Designing a minibinder against ribonuclease Z

The target is ribonuclease Z from Parasynechococcus marenigrum.

Target sequence: MQVTFLGTSSGVPTRARNVSAVALRLPQRSEMWLFDCGEGTQHQFLRSDLRLSQLRRVFVTHMHGDHVFGLPGLLASLGLSGSCQDGVDLYGPDPLESFLKGALNTSSTRIGYPLQVHRSRPAAEQGTLLFEDDELTVRCTPLTHRVPAYAYRVDQKPLAGRFDIDKARSLGIPPGPVYAQLKRGESVTLEDGRVIDGTTLCGPERPGVSVMICTDTVFCDAAVELARGVDLLIHESTFAHAEAEMAFQKQHSTSTMAAQTAAEAGVGQLAITHLSPRYVPGNPVSPDDLLKEAQAIFPNTVLAKDFLSLDVKPCCNSS

Starting binder sequence: SFAEELKRLGKEFRSKGSYSAAFLEYMIAALERRVARAKARGEDPEVSEVILEIYREALEEVRSR

Structure prediction before any mutation:
């Protein structure tokens, strides 16, 4: 899994930072998911190496305009390309469907492909399962914000171990489609009648990786609980620590609240994003100062920038 | 240790900011729930307890003004 930040500003764009969008690339599936779609997200795709034709799922955290106003235009443009015949699934707060219908209907826009909208309502205190297949799960939890808002956690299920090609050759297994089945840990029957269990040709099962997208919220226990042991936490850091009262009143996080969440949840890495546009040249506080504040609490913190890509890697010592 | 670093940072951060009682009460309530949850799970609550004490001391200071 690889994350690419397409927008890292809060509320309004700056010259350097678009409003919220985070892409998750799933290279084994030739598939991409999007978390939020602020205005200009489609233009950010054009400036990236990401292939919008690979989009299959969009997760909307909340209905504030800096997270959703790019979505109708992006979905319409995707339909015109003719590359999304399998359709797109959308996940988000209850008003998401009405917002899209309003924008598309009043502009006489036809999408031309399957478009399903799913509600991100919590049903359990440990997070709600929104999506599951053979490889991946997605869970959500409500956050503490001015409007209904959700964090999303993506977990990759355990992977088959590395394939031992030398052992396969020593057993007389011919190269070809059989190797692909064995690499997946499947059992195959050879032409000589032997049944080969692919798990005997693979090393130890490898742990899957996980990522959580936690945007607009003041410090909240639900975010810490869903983030437990995640390999990469992406968390809003709208304000510097000195602005904690403003963050509280506006129900946003400081750099130090984001790092506290990461430290208490025992995450692998923290990426801070969703920066207030107030931290521009002329302000004595810069985005790098927010990073330094976070690193003082959680050393493995990076500052997100537009077009930054991060590979999601397993935590060291998983016990 | 990380807990010792948090204690040092707590003193430094209090000197840099002005906080309302409402904010401090919010943070204290959240951390009390986390400490209780950690104890119920048999986990070490030390990090959360250190942070909780930082906020409690800050609240006492605000209320003594």
């Amino acid at each position: 899994m690889q994350v690419t930040f397409l927008g890292t500003s809060s509320g309004v764009p700056t010259r350097a930072r678009n409003v919220s969008a985070v892409a998750l690339r799933l290279p084994q599936r030739s598939e991409m998911w999007l978390f939020d779609c602020g205005e200009g997200t489609q233009h950010q795709f054009l400036r990236s190496d990401l292939r919008l034709s690979q989009l299959r799922r969009v997760f909307v955290t909340h209905m504030h305009g800096d997270h959703v106003f790019g979505l109708p235009g992006l979905l319409a443009s995707l339909g015109l390309s003719g590359s999304c015949q399998d359709g797109v699934d959308l996940y988000g707060p209850d008003p998401l469907e009405s917002f899209l219908k309003g924008a598309l209907n009043t502009s006489s826009t036809r999408i031309g492909y399957p478009l399903q909208v799913h509600r991100s309502r919590p049903a359990a205190e440990q997070g709600t399962l929104l999506f599951e297949d053979d490889e991946l799960t997605v869970r959500c939890t409500p956050l503490t914000h001015r409007v209904p808002a959700y964090a999303y956690r993506v977990d990759q299920k355990p992977l088959a171990g590395r394939f031992d090609i030398d052992k396969a050759r020593s057993l007389g297994i011919p190269p070809g489609p059989v190797y692909a089945q064995l690499k997946r840990g499947e059992s195959v029957t050879l032409e000589d009648g032997r049944v080969i269990d692919g798990t005997t040709l693979c090393g130890p099962e490898r742990p899957g990786v996980s990522v959580m997208i936690c945007t607009d919220t003041v410090f909240c226990d639900a975010a810490v609980e869903l983030a437990r042991g995640v390999d990469l936490l992406i968390h809003e850091s709208t304000f510097a620590h000195a602005e904690a009262e403003m963050a509280f009143q506006k129900q946003h996080s400081t750099s130090t609240m984001a790092a506290q969440t990461a430290a208490e949840a025992g995450v692998g890495q923290l990426a801070i994003t969703h920066l207030s546009p107030r931290y521009v040249p002329g302000n004595p506080v810069s985005p790098d100062d927010l990073l330094k504040e976070a690193q003082a609490i959680f050393p493995n913190t990076v500052l997100a920038k537009d077009f930054l890509s991060l590979d999601v890697k397993p935590c060291c010592n998983s016990s | 240790s990380f807990a010792e670093e948090l204690k040092r940072l707590g003193k430094e951060f209090r000197s840099k900011g002005s906080y309302s009682a409402a904010f401090l009460e919010y943070m204290i309530a959240a951390l009390e729930r986390r400490v209780a949850r950690a104890k119920a799970r048999g986990e070490d609550p030390e990090v959360s307890e250190v942070i909780l004490e930082i906020y409690r001391e800050a609240l006492e200071e605000v209320r003594s003004r």

Every structure here is predicted, and every verdict on binding is computed from those models rather than measured.

What happens when the starting binder, our first parent sequence, takes p.Ala22Phe and p.Met27Leu? Both sit in helix 2, where Ala22 grazes target Phe248 and Met27 rests against target Phe219. The pair ranks far worse and yields no reliable pose. Added bulk or a branched side chain may spoil the fit, but neither edit can be blamed alone.

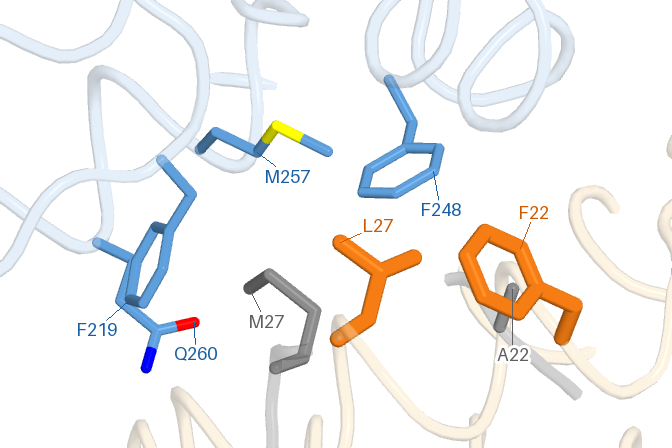
Binder edits p.Met27Leu and p.Ala22Phe near target Phe219 and Phe248, with old side chains gray, new ones orange and target residues blue. The close-ups each come from a single predicted structure, whose polar contacts are dashed; the text counts only contacts that most of the models share.

Does the binder's helix 1 need the ring of Phe13, which lies against target His241, Thr256 and Ile297? With p.Phe13Leu the ranking is essentially unchanged, and the parent sequence stays. Leu13 makes no lasting contact, suggesting that the ring's packing is dispensable.

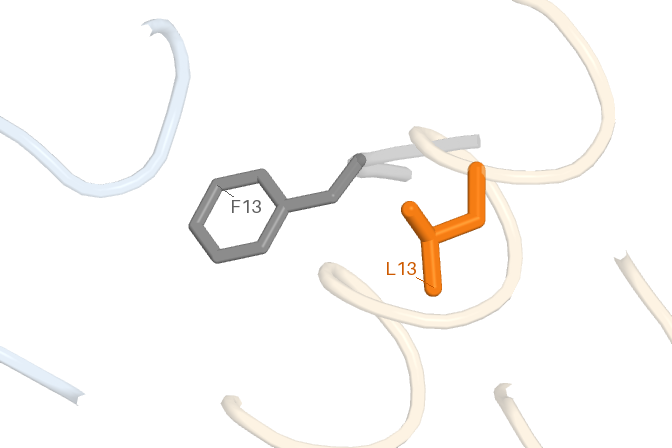
Binder edit p.Phe13Leu, with the old binder overlaid on the new pose.

How about two polar replacements, p.Phe2Thr and p.Met27Gln? Phe2 in helix 1 touches target Ala263 and Ile297, while Met27 covers target Phe219. This step is predicted to destabilize the complex greatly, leaving the binder's placement uncertain. Lost hydrophobic contact at either site could be responsible.

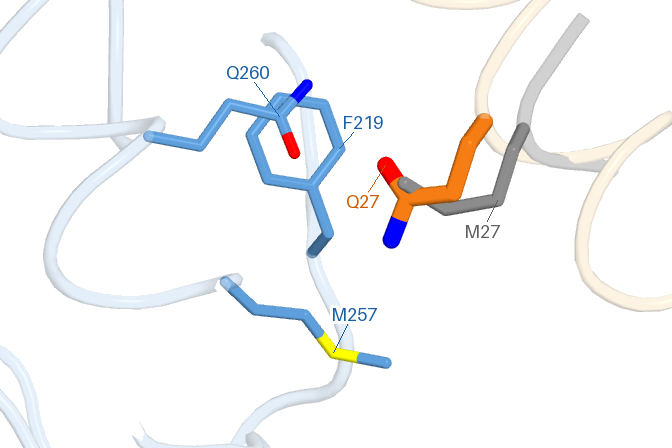
Binder edit p.Met27Gln beside target Phe219, Met257 and Gln260.

What follows from p.Leu9Thr with p.Tyr26Ile? Leu9 in helix 1 meets target Ala296; Tyr26 in helix 2 contacts target Val218 and Phe248 and hydrogen-bonds to the backbone of target Phe219. The variant ranks much worse, with no dependable pose. Isoleucine cannot make that hydrogen bond, a plausible cost, though threonine may also weaken helix 1.

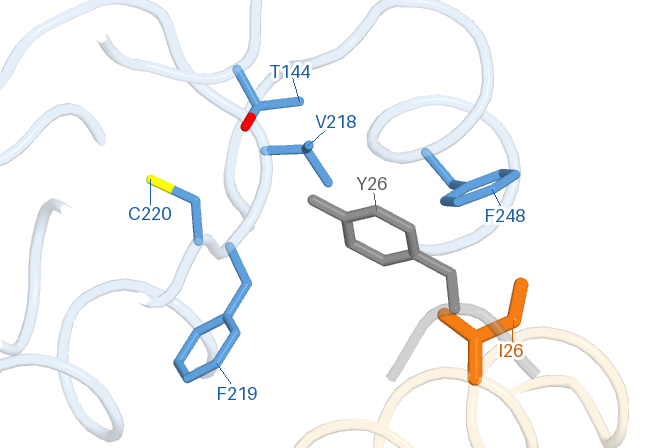
Binder edit p.Tyr26Ile among target Val218, Phe219 and Phe248.

Binder Met27 and Ala30 both lean on target Phe219, so what do p.Met27Glu and p.Ala30Ser do? They rank worse, and the new contacts cannot be trusted. A charge and a hydroxyl are probably poorer partners for the aromatic ring.

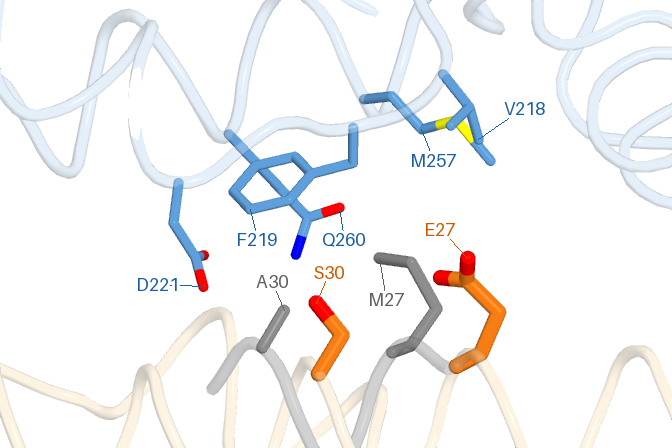
Binder edits p.Met27Glu and p.Ala30Ser near target Phe219, Asp221 and Met257.

Where do p.Ser20Ala and p.Ile51Leu lead? Ser20, in a binder loop, hydrogen-bonds to target Glu245 through both backbone and side chain, and Ile51 in helix 3 touches target Gln260. The result ranks worse, with the pose unresolved. Losing the serine hydroxyl may matter, as may leucine's different shape.

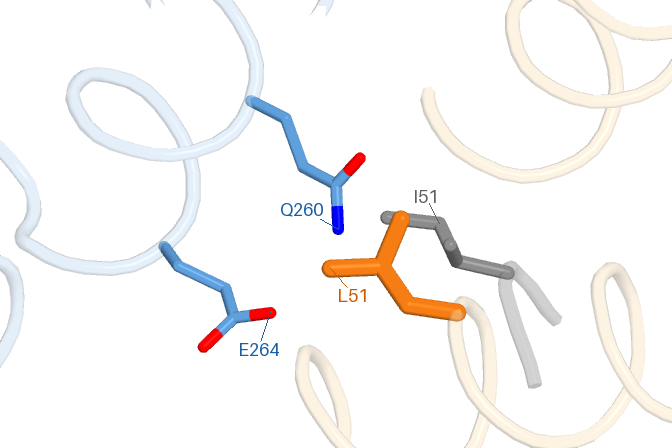
Binder edit p.Ile51Leu beside target Gln260 and Glu264.

And if the binder's methionine beside target Phe219 changes alone, through p.Met27Asp? The edit is predicted to destabilize the complex, and no clear pose emerges. This isolates position 27: short, charged aspartate likely cannot replace methionine's flexible, nonpolar reach.

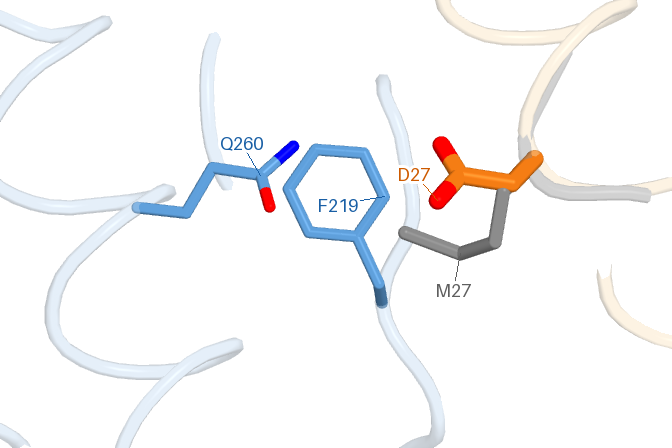
Binder edit p.Met27Asp, overlaid on the parent pose near target Phe219 and Gln260.

What comes of combining p.Leu31Tyr, p.Arg34Asp, p.Arg41Phe and p.Ile51Val? In helix 2, Leu31 skims target Gln260 and Glu264, Arg34 forms salt bridges with target Asp221, Glu225 and Glu264, and Arg41 pairs with target Glu225; binder Ile51 meets target Gln260. The combination ranks far worse and cannot be placed reliably. An aspartate facing three acids suggests repulsion, although the other edits may contribute.

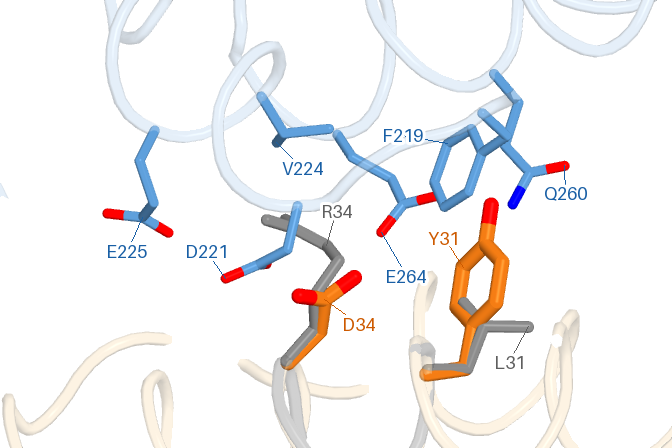
Binder edits p.Arg34Asp and p.Leu31Tyr, overlaid on the parent pose near target Phe219, Asp221, Glu225 and Glu264.

What if p.Phe13Leu returns alongside p.Leu9Lys? In the still unedited parent sequence, Leu9 touches target Ala296, and Phe13 lies on target His241, Thr256 and Ile297. Together the edits are predicted to stabilize the complex, and both enter the parent sequence. Lys9 only brushes target Ala296, while Leu13 rests on target His241. The pose shifts: binder Met27 reaches target Met257 and binder Arg33 pairs with target Asp221, while binder Ser48 loses its hydrogen bond to target Glu264. Since Leu13 alone was neutral, Lys9 seems to make the difference in this pairing, perhaps through that shift.

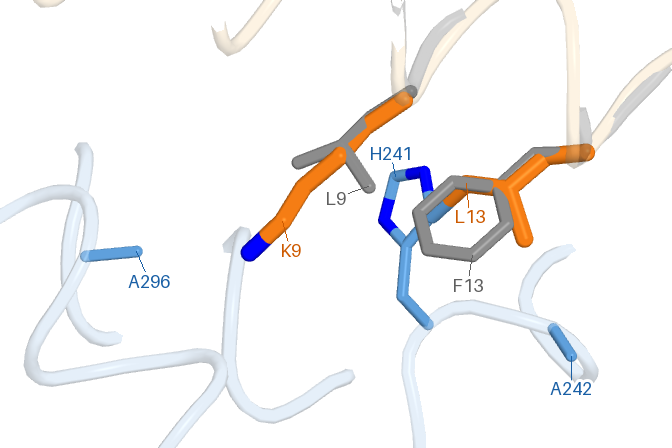
Binder edits p.Phe13Leu and p.Leu9Lys near target His241 and Ala296, with the old binder overlaid on the new pose.

How does this parent sequence respond to p.Ala22Ser and p.Arg34Glu? Ala22 now sits against target Phe248, and Arg34 makes a salt bridge with target Glu264. A large destabilization is predicted, with no trustworthy pose. Reversing the charge beside an acidic patch is a likely cause, but the serine's effect cannot be separated.

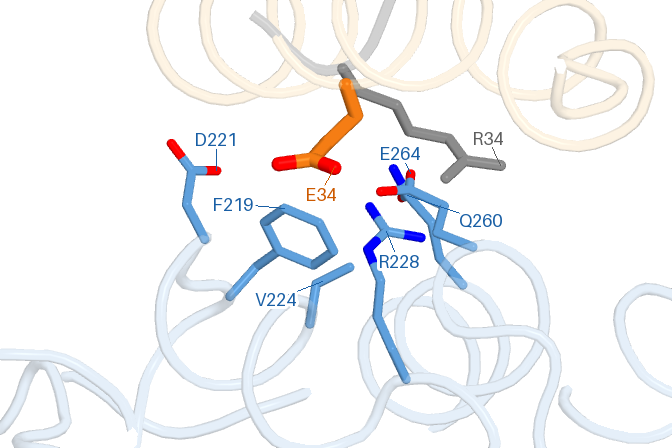
Binder edit p.Arg34Glu near target Asp221, Arg228 and Glu264.

What about slightly larger side chains, with p.Ala30Ile and p.Ser48Thr? Ala30 touches target Phe219, whereas Ser48 in helix 3 currently has no regular partner. This step ranks better, and both edits are kept. As the binder shifts again, Ile30 spans target Phe219 and Asp221, and Thr48 both touches and hydrogen-bonds to target Glu264. Binder Leu13 gains a backbone hydrogen bond to target His241 and contact with target Ile297, though the salt bridge from binder Arg33 disappears. Fuller packing at either edited site may explain the gain.

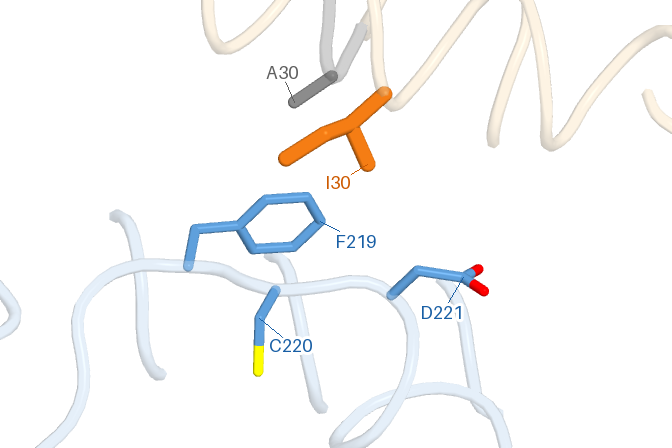
Binder edit p.Ala30Ile beside target Phe219, Cys220 and Asp221.

What should we expect from p.Phe23Pro, p.Ile30Thr, p.Arg34Met and p.Glu43Val? Phe23 in helix 2 contacts target Ala244, Phe248 and Met257, and Ile30 covers target Phe219 and Asp221. Binder Arg34 again bridges three target acids, and loop residue Glu43 pairs with target Arg228. The variant ranks far worse, and its contacts are uncertain. Proline may disrupt the helix, and the other edits remove charges and nonpolar surface, so several causes are plausible.

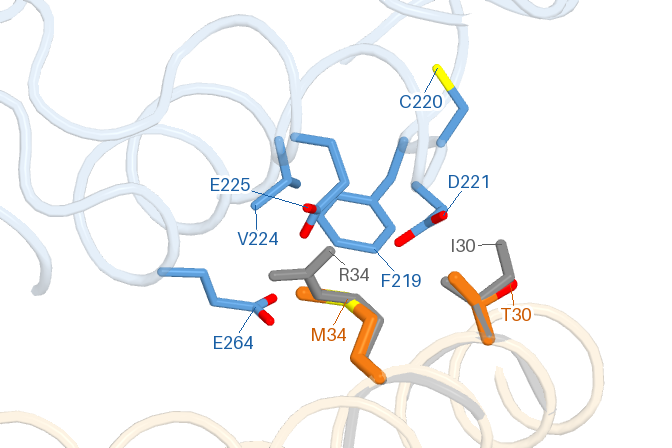
Binder edits p.Arg34Met and p.Ile30Thr, overlaid on the parent pose near target Phe219, Asp221, Glu225 and Glu264.

What does one added hydroxyl do, through p.Phe2Tyr, where the old ring touches target Ala263? It is predicted to stabilize the complex, and the edit joins the parent sequence. Tyr2 hydrogen-bonds to the backbone of target Ile297. With no other edit involved, that bond is the likeliest reason.

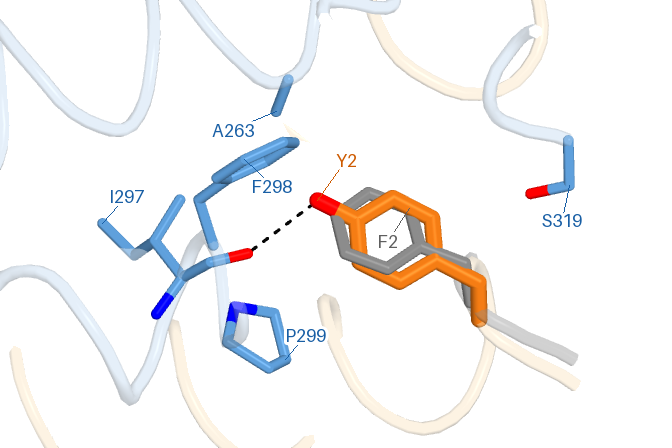
Binder edit p.Phe2Tyr near target Ala263, Ile297 and Pro299.

How do p.Arg14Gln, p.Ser20Ala, p.Arg34Pro and p.Arg41Lys fare together? Arg14 in helix 1 grazes target His241, Ser20 bonds to target Glu245, Arg34 engages target Asp221, Glu225 and Glu264, and Arg41 pairs with target Glu225. They rank much worse, without a credible pose. Proline at 34 removes salt bridges and probably strains helix 2, while the missing serine hydroxyl may add to the cost.

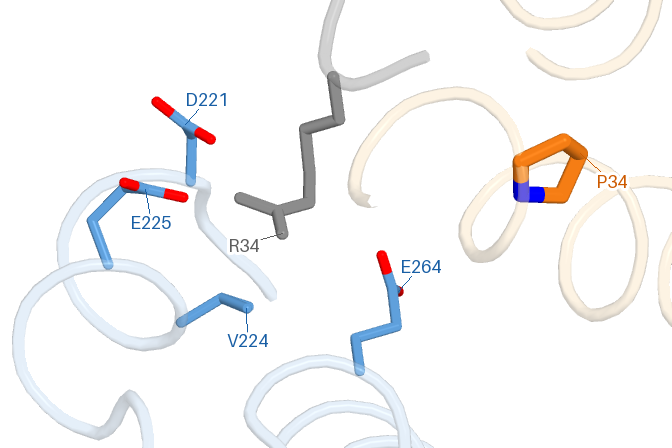
Binder edit p.Arg34Pro, overlaid on the parent pose near target Asp221, Val224, Glu225 and Glu264.

And what of p.Arg14Phe, p.Ala22Phe, p.Phe23Met and p.Val50Ile? Arg14 and Ala22 lightly touch target His241 and Phe248 respectively, Phe23 lies on target Ala244, Phe248 and Met257, and Val50 in helix 3 has no persistent target contact. The set ranks better and is carried forward. Phe14 settles against target His241, and Met23 keeps target Ala244 and Phe248. Phe22 only skims target Phe248, and Ile50 remains without a partner. Binder Tyr2 gains target Pro299, while binder Leu13 loses its backbone bond and its contact with target Ile297. The new ring on target His241 may help, but the contacts do not single out a cause. Tolerance of Phe22 here hints that Leu27 was the trouble in the first step.

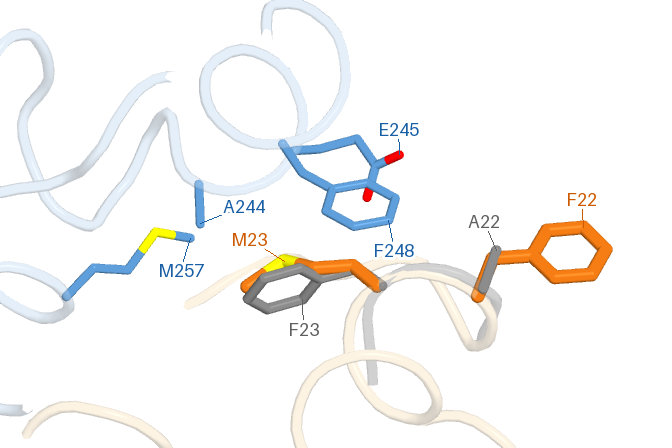
Binder edits p.Phe23Met and p.Ala22Phe near target Ala244, Glu245, Phe248 and Met257.

That design is the best overall, ranking far better than the start, with a confidently predicted interface.

Final binder sequence: SYAEELKRKGKELFSKGSYSAFMLEYMIAILERRVARAKARGEDPEVTEIILEIYREALEEVRSR

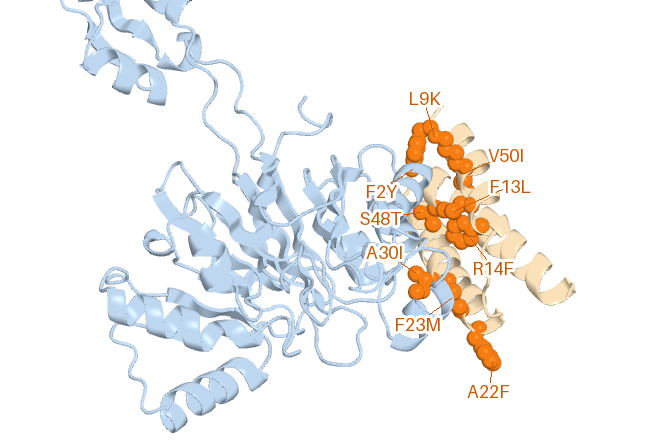
The final complex, with the target pale blue, the binder pale orange and side chains that differ from the start as orange spheres.

So what does this target want from a binder? The predictions favor a largely nonpolar face on helix 2: Met27, Ile30 and Leu31 around target Phe219, with Tyr26 bonding to that residue's backbone and joining Met23 on target Phe248. They favor positive charge farther along, with Arg34, Arg37 and Arg41 facing the patch of target Asp221, Glu225 and Glu264. At the edges, they favor Leu13 and Phe14 against target His241, and hydroxyl side chains at binder positions 2, 20 and 48 for the target's Ile297 backbone, Glu245 and Glu264. Lysine suits position 9 when paired with Leu13.

The predictions disfavor polar or acidic residues at binder position 27, loss of Tyr26 or Ser20, replacement of Arg34, and proline within helix 2. Of these, only aspartate at 27 was tested alone, so the remaining cautions rest on combined edits.